# Mutations in an antibody Fv modelled against the acetolactate synthase 2 small subunit

The starting design is a 228-residue antibody Fv set against the small subunit of acetolactate synthase 2 from Gammaproteobacteria, or possibly one domain of it. All structures and outcomes described here are computed, not measured.

Target sequence: MMQHQLSIRAQSRPEMLERVLRVVRHRGFQVSSMHMVSALNTDNITIELTVTSQRPVSLLSSQLSKLMGVSCVEIQQ

Starting design: VH: EVQLVESGGGLVQPGGSLRLSCAASGFTFSDYAMHWVRQATGKGLEWVSGISISGKTAYPDSVKGRFTISRENAKNSLYLQMNSLRAGDTAVYYCARDFDTPVIIYGGLDVWGQGTTVTVSS VL: DIQMTQSPSTLSASVGDRVTITCRASQSVLRYLAWYQQKPGKAPKLLIYKISTLESGVPSRFSGSGSGTEFTLTISSLQPDDFATYYCKQGRKLYTFGQGTKVEIK

Predicted complex (target, then binder):
């Protein structure tokens, strides 16, 4: 079971967190921690996730990047 | 070539008002959030206002209700309207560009002007 | 509100010294931590953002580390150009600077 940290920059919309979490679950990743940070200097939110799975995190980041309203996904070490 | 130039500083009485301007050049101004940061003589840096790409504003409690940040993208210009000025507002005021964009998560304040001095004195 | 506290406030060092400056946050700032350098009469200059990423043109003798609430800026071999005041800044909740650390010639 591998642990990964992701940073997701997305539009500030009511449904955005739900959409992100739905993709995480659908791709077989479990959320172990989450922080939502409103970007002071942009009109976006940043979602900081720690997830666990035996699957490659690149599968998750690729699918998250395809979501409408997601502008950036960074995988942290 | 990327440049920010502040103007509008000067001497003002307590309770007075002053409007600062920042002229931007060498980059697409409308793509960046912008900030004002001040520094009293011999003191540290203090963030005093920010404005997003779409015009959403933010302020610390020390200036909220007295200061108003605005931008005119067509003129590549950033402004700070300062009302109800106090002696504690005496500082050099810097204009700064934020390199935190939709595709760059938290890149810091990467471009700064040279500052304009505001003095609030009786 | 997130308070940022730097230590030491003033540091005396010689050229060639290893210099370490510490920044502590009153609560986690995640990875939203930057370092700035300022020389007298000049505007601040961005050195490091996201804890450890060097801004373009910053010499490799500068490095950043830390996580959550405690962060360090390290200058591996102090050069004459490095005598300045250094500020950390958090970007998680509004922006807050540390009070600064002045690095002086010993």
């Amino acid at each position: 079971m591998m642990q990964h940290q992701l940073s997701i920059r997305a539009q500030s919309r009511p449904e955005m967190l739900e959409r992100v979490l739905r993709v995480v679950r659908h791709r077989g990743f479990q959320v172990s921690s989450m922080h939502m940070v409103s970007a002071l200097n942009t009109d976006n939110i940043t979602i900081e996730l720690t997830v666990t799975s035996q699957r490659p995190v690149s599968l998750l980041s690729s699918q998250l990047s395809k979501l409408m309203g997601v502008s950036c996904v960074e995988i942290q070490q | 070539e990327v440049q920010l130039v502040e103007s509008g500083g000067g001497l003002v009485q307590p309770g007075g008002s002053l409007r600062l301007s920042c002229a931007a050049s060498g980059f697409t101004f409308s793509d960046y959030a912008m900030h004002w940061v001040r520094q009293a003589t011999g003191k540290g840096l203090e963030w005093v206002s920010g404005i997003s790409i779409s015009g959403k504003t933010a302020y610390p409690d020390s200036v909220k209700g007295r200061f108003t940040i605005s931008r005119e993208n067509a003129k590549n210009s950033l402004y700070l309207q300062m009302n109800s000025l106090r002696a504690g507002d005496t500082a050099v005021y810097y204009c700064a560009r934020d390199f935190d964009t939709p595709v760059i998560i938290y890149g810091g304040l990467d471009v700064w002007g040279q500052g304009t001095t505001v003095t609030v004195s009786s | 509100d997130i308070q940022m506290t730097q230590s030491p406030s003033t540091l005396s060092a010689s050229v060639g010294d290893r210099v370490t400056i510490t920044c502590r946050a009153s609560q986690s700032v995640l990875r939203y931590l930057a370092w700035y350098q300022q020389k007298p009469g000049k505007a601040p200059k961005l050195l490091i953002y996201k804890i450890s990423t060097l801004e373009s043109g910053v010499p490799s003798r500068f490095s950043g580390s830390g996580s959550g609430t405690e962060f360090t800026l390290t200058i591996s071999s102090l050069q004459p150009d490095d005598f300045a005041t250094y500020y950390c800044k958090q970007g998680r909740k509004l922006y807050t600077f540390g009070q600064g650390t002045k690095v002086e010639i010993k």

Numbering runs sequentially along each chain. Binder residues and mutations are labelled VH or VL; unlabelled residues belong to the target.

The Fv lies across the target's strands and an adjoining loop. In CDR-H3, VH D100 forms a salt bridge with R9, VH T101 and VH P102 make backbone hydrogen bonds to R9 and S71, and VH I105 rests on S7, R9, T46, C72 and E74. VH S54 hydrogen-bonds to D43.

On the light-chain side, VL R31 and VL K50 form salt bridges with E48 and E74, respectively. VL Y32 touches V37 and hydrogen-bonds to E48, VL R92 hydrogen-bonds to H35, and VL Y95 meets L40.

## Step 1: VL Y32S

VL Y32S, in CDR-L1, is predicted to improve binding. The tyrosine touched V37 and hydrogen-bonded to E48, whereas serine makes no lasting contact. VH Y106, however, now settles against T46 and E48, suggesting that removing one ring makes room for another. This variant becomes the working design.

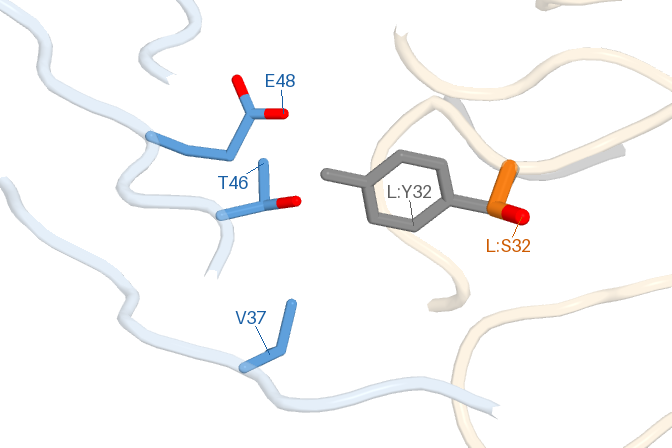
VL Y32S near V37, T46 and E48, with the old side chain in gray, the new one in orange and target residues in blue. In every panel, a dashed line is a polar contact in that particular model; a bond that most other predictions lack is treated as absent in the text.

## Step 2: VH T101W/Y106S

The CDR-H3 pair VH T101W/Y106S is strongly disfavored by the calculation. In the working design, VH T101 makes a backbone hydrogen bond to R9, while VH Y106 covers T46 and E48 and hydrogen-bonds to the latter. The variant cannot be placed reliably on the target. Added bulk at one site or the missing ring at the other could be responsible, and neither mutation is kept.

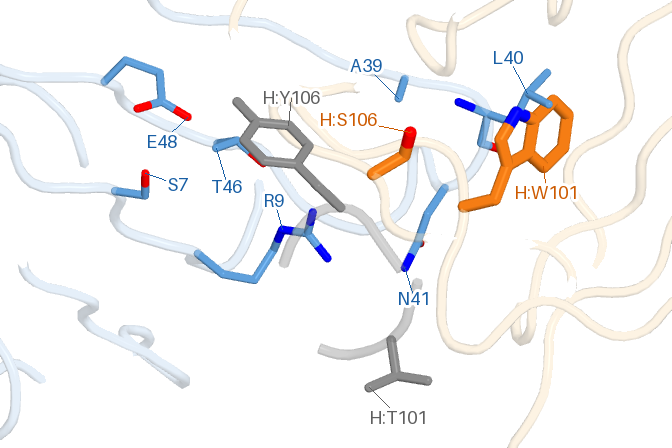
VH T101W/Y106S, laid onto the earlier design's pose, with target residues including R9, T46 and E48.

## Step 3: VH I104V/VL R92L

With VH I104V/VL R92L, computed binding goes up. VH 104, in CDR-H3, only grazes R9 as either residue. VL 92, in CDR-L3, contacts V37 before and after, although leucine is the more natural partner for that nonpolar side chain.

The clearer changes are in CDR-H2, where VH I53 gains a backbone-to-backbone hydrogen bond with N41 and VH K56 a salt bridge with D43. VH W47 leaves L40. Neither mutation can be credited alone, and both enter the working design.

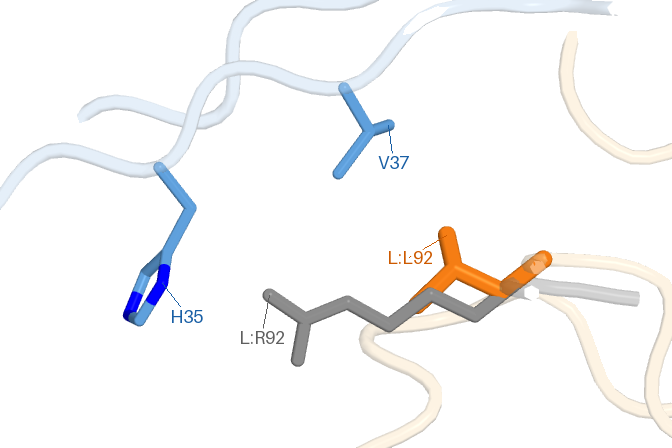
VL R92L beside target H35 and V37.

## Step 4: VH S52Y

Computed binding goes down with VH S52Y in CDR-H2. Serine lay against N41 and hydrogen-bonded to D43. Tyrosine contacts L40 and N41 and bonds to the L40 backbone, but the D43 bond disappears, as does the backbone bond from VH S54 to D43. The ring may be too large for a close fit to this target loop, and serine stays.

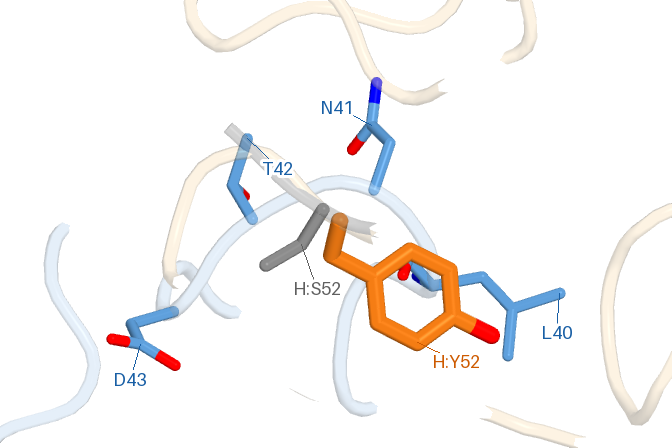
VH S52Y with target L40, N41, T42 and D43.

## Step 5: VH A33R/S54I

VH A33R/S54I is predicted to impair binding. In CDR-H1, VH A33 sat against N41, while arginine only brushes N41 and T42. In CDR-H2, isoleucine still touches D43 but loses the hydrogen bonds of VH S54.

VH K56 trades its D43 salt bridge for a bond to the T42 backbone, and VH I53 and VH D98 lose their bonds to N41. The pair seems to loosen the polar network around the loop and is dropped.

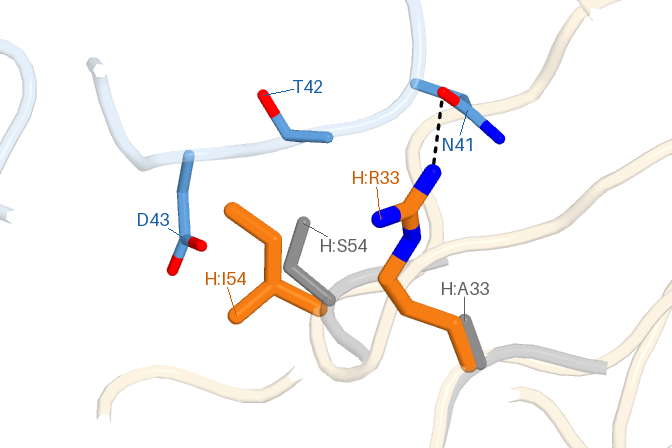
VH A33R/S54I with target N41, T42 and D43.

## Step 6: VH T101P

VH T101P sharply lowers computed binding. The backbone hydrogen bond to R9 gives way to a marginal contact. Proline has no amide hydrogen and restricts backbone geometry, so it may reshape CDR-H3.

The effects spread: VH P102 leaves T42, and the VH I53–N41 bond and VH K56–D43 salt bridge are lost. New L40 contacts from VH W47 and VL Y95 evidently do not compensate, and threonine is retained.

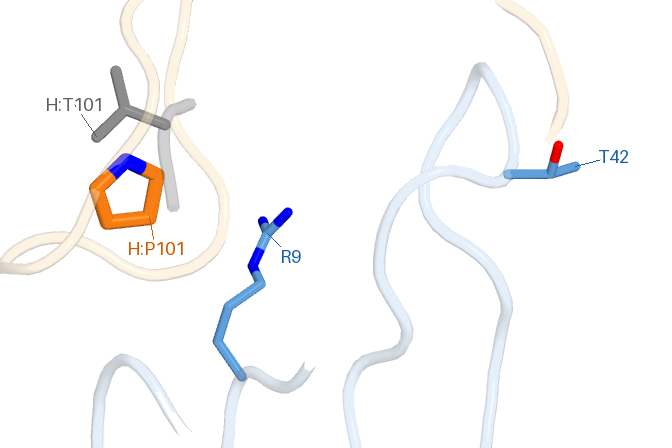
VH T101P near target R9 and T42.

## Step 7: VH A58R

The calculation favors VH A58R, in CDR-H2. Alanine scarcely reached L40, whereas arginine lies against it and hydrogen-bonds to N41. A long aliphatic stem ending in a polar group plausibly suits these adjacent nonpolar and polar residues.

VH I53 also gains contact with T42 and VH K56 with D43, although the VH S52 hydrogen bond and VH S54 backbone bond to D43 are lost. The mutation joins the working design.

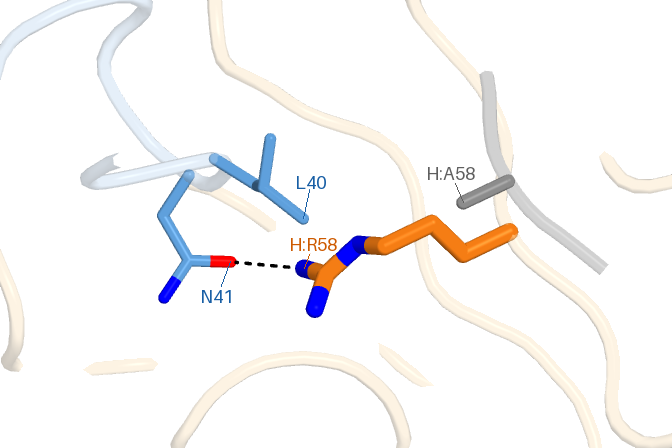
VH A58R beside target L40 and N41.

## Step 8: VH D98E

VH D98E, in CDR-H3, is predicted to impair binding severely. Both acids hydrogen-bond to N41, and the only evident loss is the contact between VH I105 and E74. The extra methylene might disturb the CDR's conformation, but the contacts do not explain so large an effect. Aspartate stays.

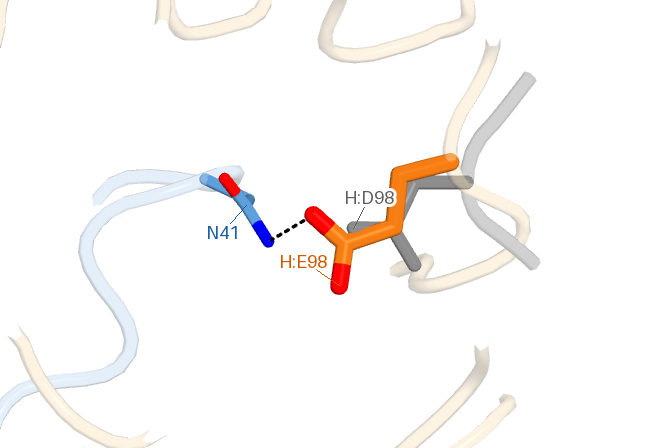
VH D98E with target N41.

## Step 9: VH I105T

With VH I105T, computed binding goes down. This CDR-H3 isoleucine spans S7, I8, R9, C72 and E74 on the target's strands. Threonine keeps R9 and E74 and adds a hydrogen bond to E74, but gives up the rest. Broad nonpolar coverage appears to be worth more here than the added polar bond, so isoleucine remains.

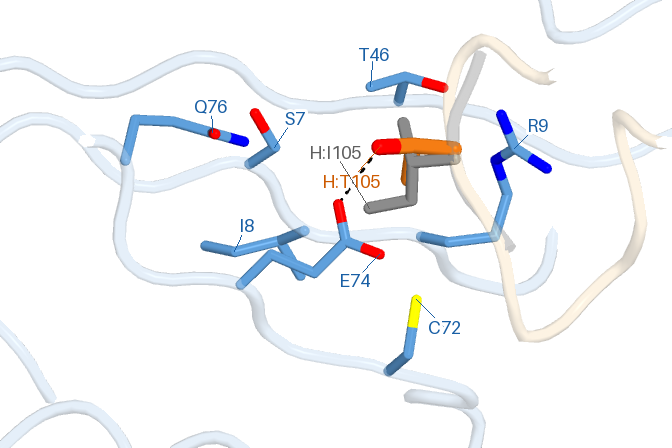
VH I105T with target residues including S7, I8, R9, C72 and E74.

## Step 10: VH S52A/D100G

VH S52A/D100G brings a large fall in computed binding. Beforehand, VH S52 touches N41, and VH D100 links a salt bridge with R9 to a hydrogen bond with N41. The variant has no dependable modelled placement. Glycine removes the carboxylate and makes CDR-H3 more flexible, which is a plausible cause, though the pair does not isolate it. Both mutations are discarded.

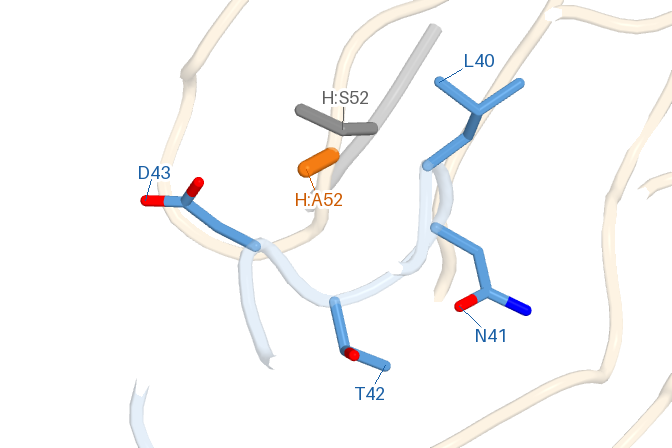
VH S52A near target L40, N41, T42 and D43.

## Step 11: VH S52R/Y106F

The calculation strongly disfavors VH S52R/Y106F. Where serine touched only N41, arginine lies along L40 to T42, bonds to the backbones of A39, L40 and T42, and forms a salt bridge with D43. VH H35, VH D100 and VL Y95 also gain contacts with the loop.

However, VH I53 loses both its N41 backbone bond and its T42 contact. Phenylalanine at VH 106, lacking the hydroxyl, keeps T46 but loses E48. Either mutation could account for the decline, and the many new contacts do not prevent it. The working design is unchanged.

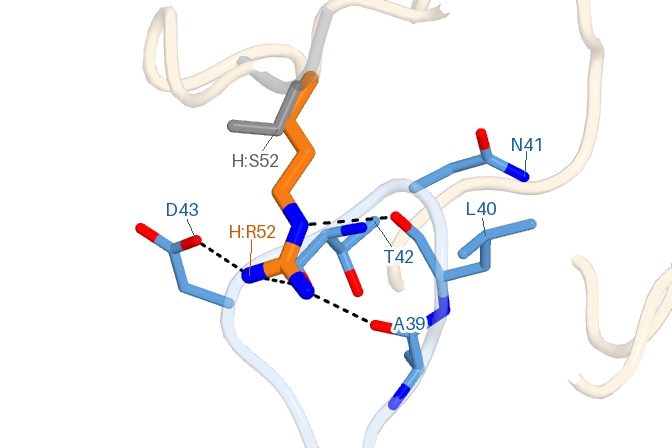
VH S52R with target A39, L40, N41, T42 and D43.

## Step 12: VH K56Y/T101E

Computed binding drops steeply with VH K56Y/T101E, and the model finds no convincing arrangement of the complex. Tyrosine cannot reproduce the VH K56 salt bridge to D43, and glutamate adds length and charge where VH T101 made its backbone bond to R9. Their effects cannot be separated, and neither is carried forward.

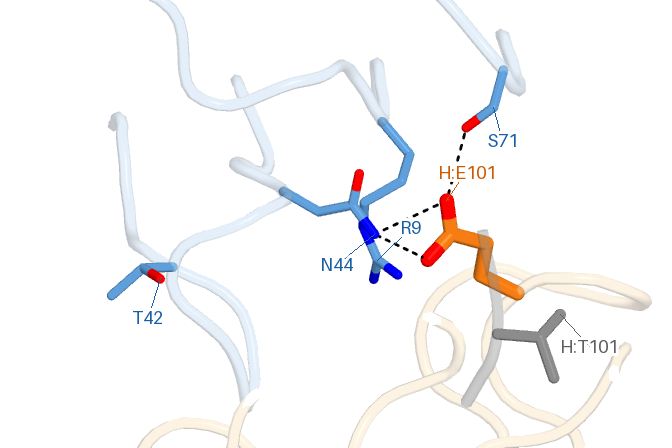
VH T101E near target R9, T42, N44 and S71.

## Step 13: VH R58A/V103T

VH R58A/V103T is disfavored by the calculation. Returning to alanine at VH 58 removes the N41 hydrogen bond and most of the L40 contact. VH I53 also lets go of N41 and T42, and VH K56 sits less closely against D43.

At VH 103, valine skimmed S71, C72 and E74, and threonine skims just S71 and C72. Undoing step 7 could explain the decline, although a contribution from threonine is not excluded. The pair is set aside.

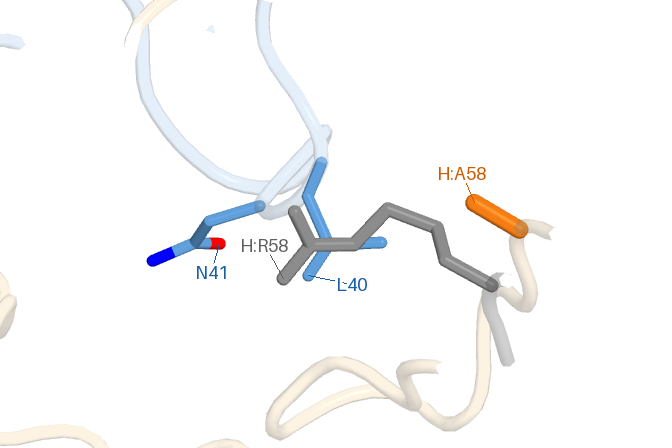
VH R58A beside target L40 and N41.

## Step 14: VH V103L

VH V103L leaves computed binding essentially unchanged. Leucine turns a glancing CDR-H3 contact with S71, C72 and E74 into a firmer one with S71, and VL K50 moves against E74. This position seems peripheral enough to accept either aliphatic residue. The working design keeps valine.

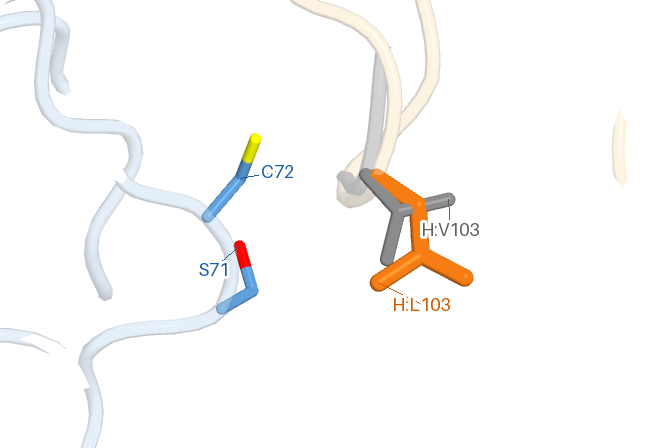
VH V103L near target S71 and C72.

## Step 15: VH I53L

The calculation is largely indifferent to VH I53L. Leucine preserves the backbone-to-backbone bond with N41 and the contact with T42, as might be expected of a similar side chain when the bond uses main-chain atoms. VH S54 regains its backbone bond to D43, while VH K56 loses some contact there. Isoleucine is retained.

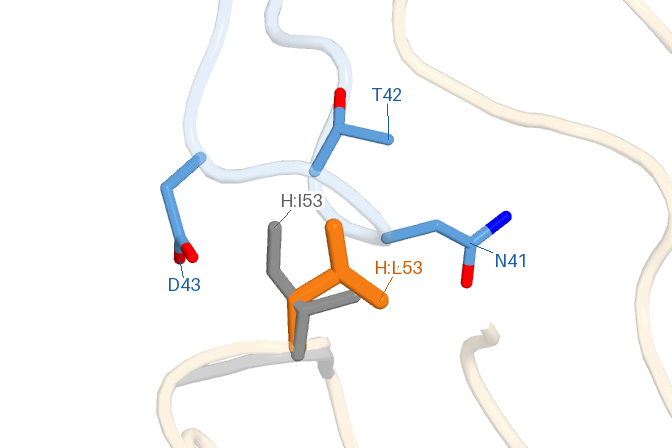
VH I53L with target N41, T42 and D43.

## Step 16: VH D100W

VH D100W is predicted to impair binding greatly. Aspartate joined R9 and N41 through a salt bridge and a hydrogen bond, and with tryptophan the Fv has no reliable position on the target. Together with step 10, which removed the same carboxylate without adding bulk, this suggests that the site needs its compact acid. Aspartate stays.

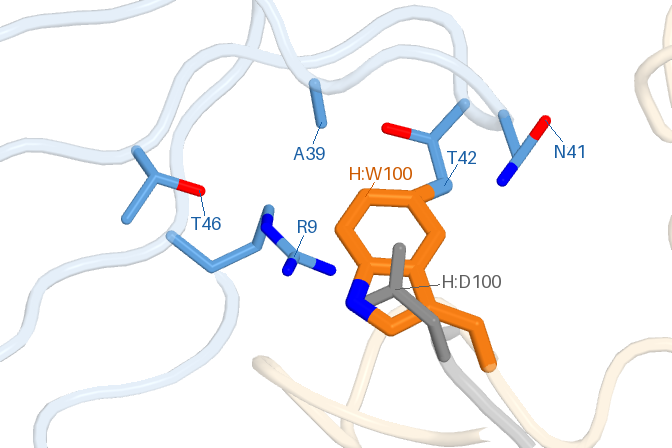
VH D100W with target R9, A39, N41, T42 and T46.

## Step 17: VH S52G

Computed binding holds about level with VH S52G. Serine's contact with N41 becomes a faint one with L40 and N41. The serine side chain therefore seems dispensable in this design, which points toward VH D100G as the main problem in step 10. Set beside the tyrosine and arginine variants, the result suggests that VH 52 mainly needs to be small. The working design keeps serine.

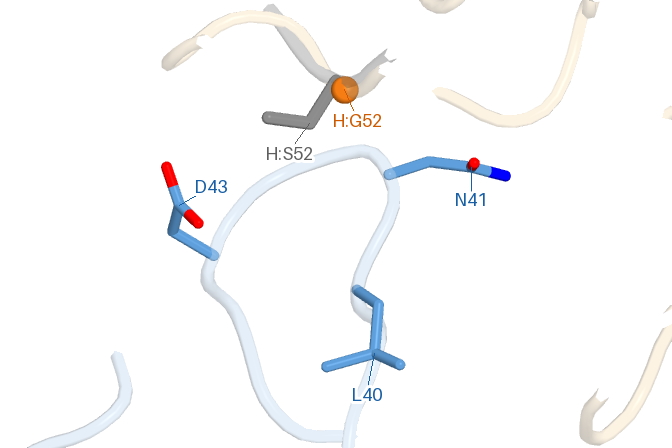
VH S52G near target L40, N41 and D43.

## Step 18: VL K93W/Y95E

The CDR-L3 pair VL K93W/Y95E is predicted to impair binding. Tryptophan at VL 93 rests on L40 as lysine did, but glutamate at VL 95 loses the tyrosine's hydrogen bond and hardly reaches N41. VH S52 and VH S54 regain bonds to D43. The lost N41 bond is a plausible cause, though the tryptophan may contribute, and neither mutation is adopted.

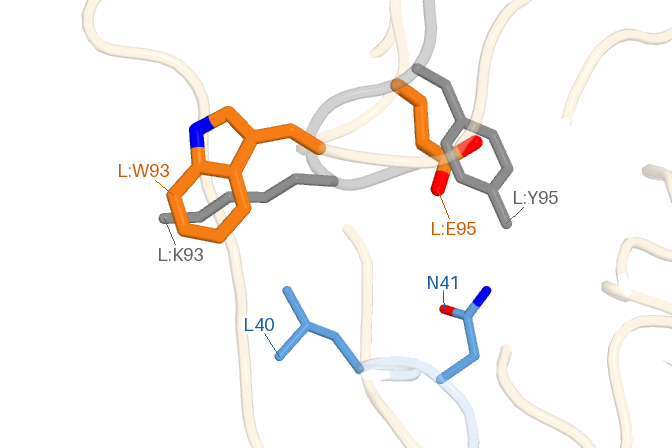
VL K93W/Y95E beside target L40 and N41.

## The final design and what the target favors

The best design overall is the one reached in step 7, carrying VL Y32S, VL R92L, VH I104V and VH A58R. Its computed binding is far better than that of the starting design, and its interface is modelled with confidence.

Final design: VH: EVQLVESGGGLVQPGGSLRLSCAASGFTFSDYAMHWVRQATGKGLEWVSGISISGKTRYPDSVKGRFTISRENAKNSLYLQMNSLRAGDTAVYYCARDFDTPVVIYGGLDVWGQGTTVTVSS VL: DIQMTQSPSTLSASVGDRVTITCRASQSVLRSLAWYQQKPGKAPKLLIYKISTLESGVPSRFSGSGSGTEFTLTISSLQPDDFATYYCKQGLKLYTFGQGTKVEIK

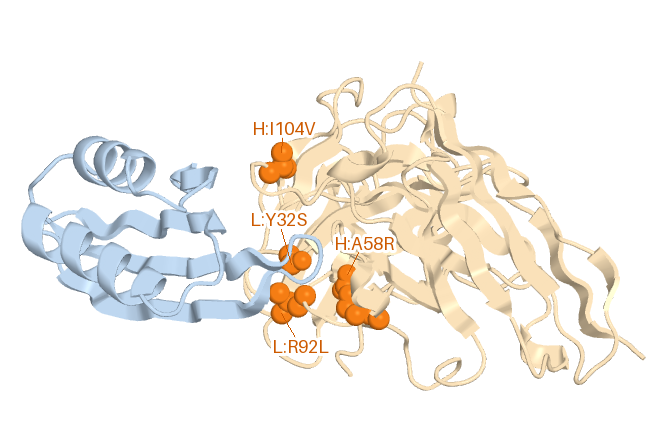
The final complex, with the target in pale blue, the binder in pale orange and side chains that differ from the start as orange spheres.

The predictions favor a binder that closely surrounds the target's L40–D43 segment. N41 is the hub, hydrogen-bonded by the VH I53 backbone and by VH R58, VH D98, VH D100 and VL Y95. L40 suits long side chains such as VH R58 and VL K93, while D43 pairs with the hydroxyl of VH S54 and the positive charge of VH K56.

On the strands, the predictions favor aspartate at VH 100 facing R9, threonine at VH 101 with its backbone bond intact, and a sizeable aliphatic residue at VH 105. Tyrosine at VH 106 covers T46 and E48, apparently helped by a small residue at VL 32, and VL K50 balances the charge of E74.

Conservative aliphatic changes at VH 53 and VH 103 are tolerated. The calculations argue against bulk at VH 52, loss of the VH 100 acid, proline at VH 101, a smaller polar residue at VH 105, and even the lengthening of VH D98 to glutamate.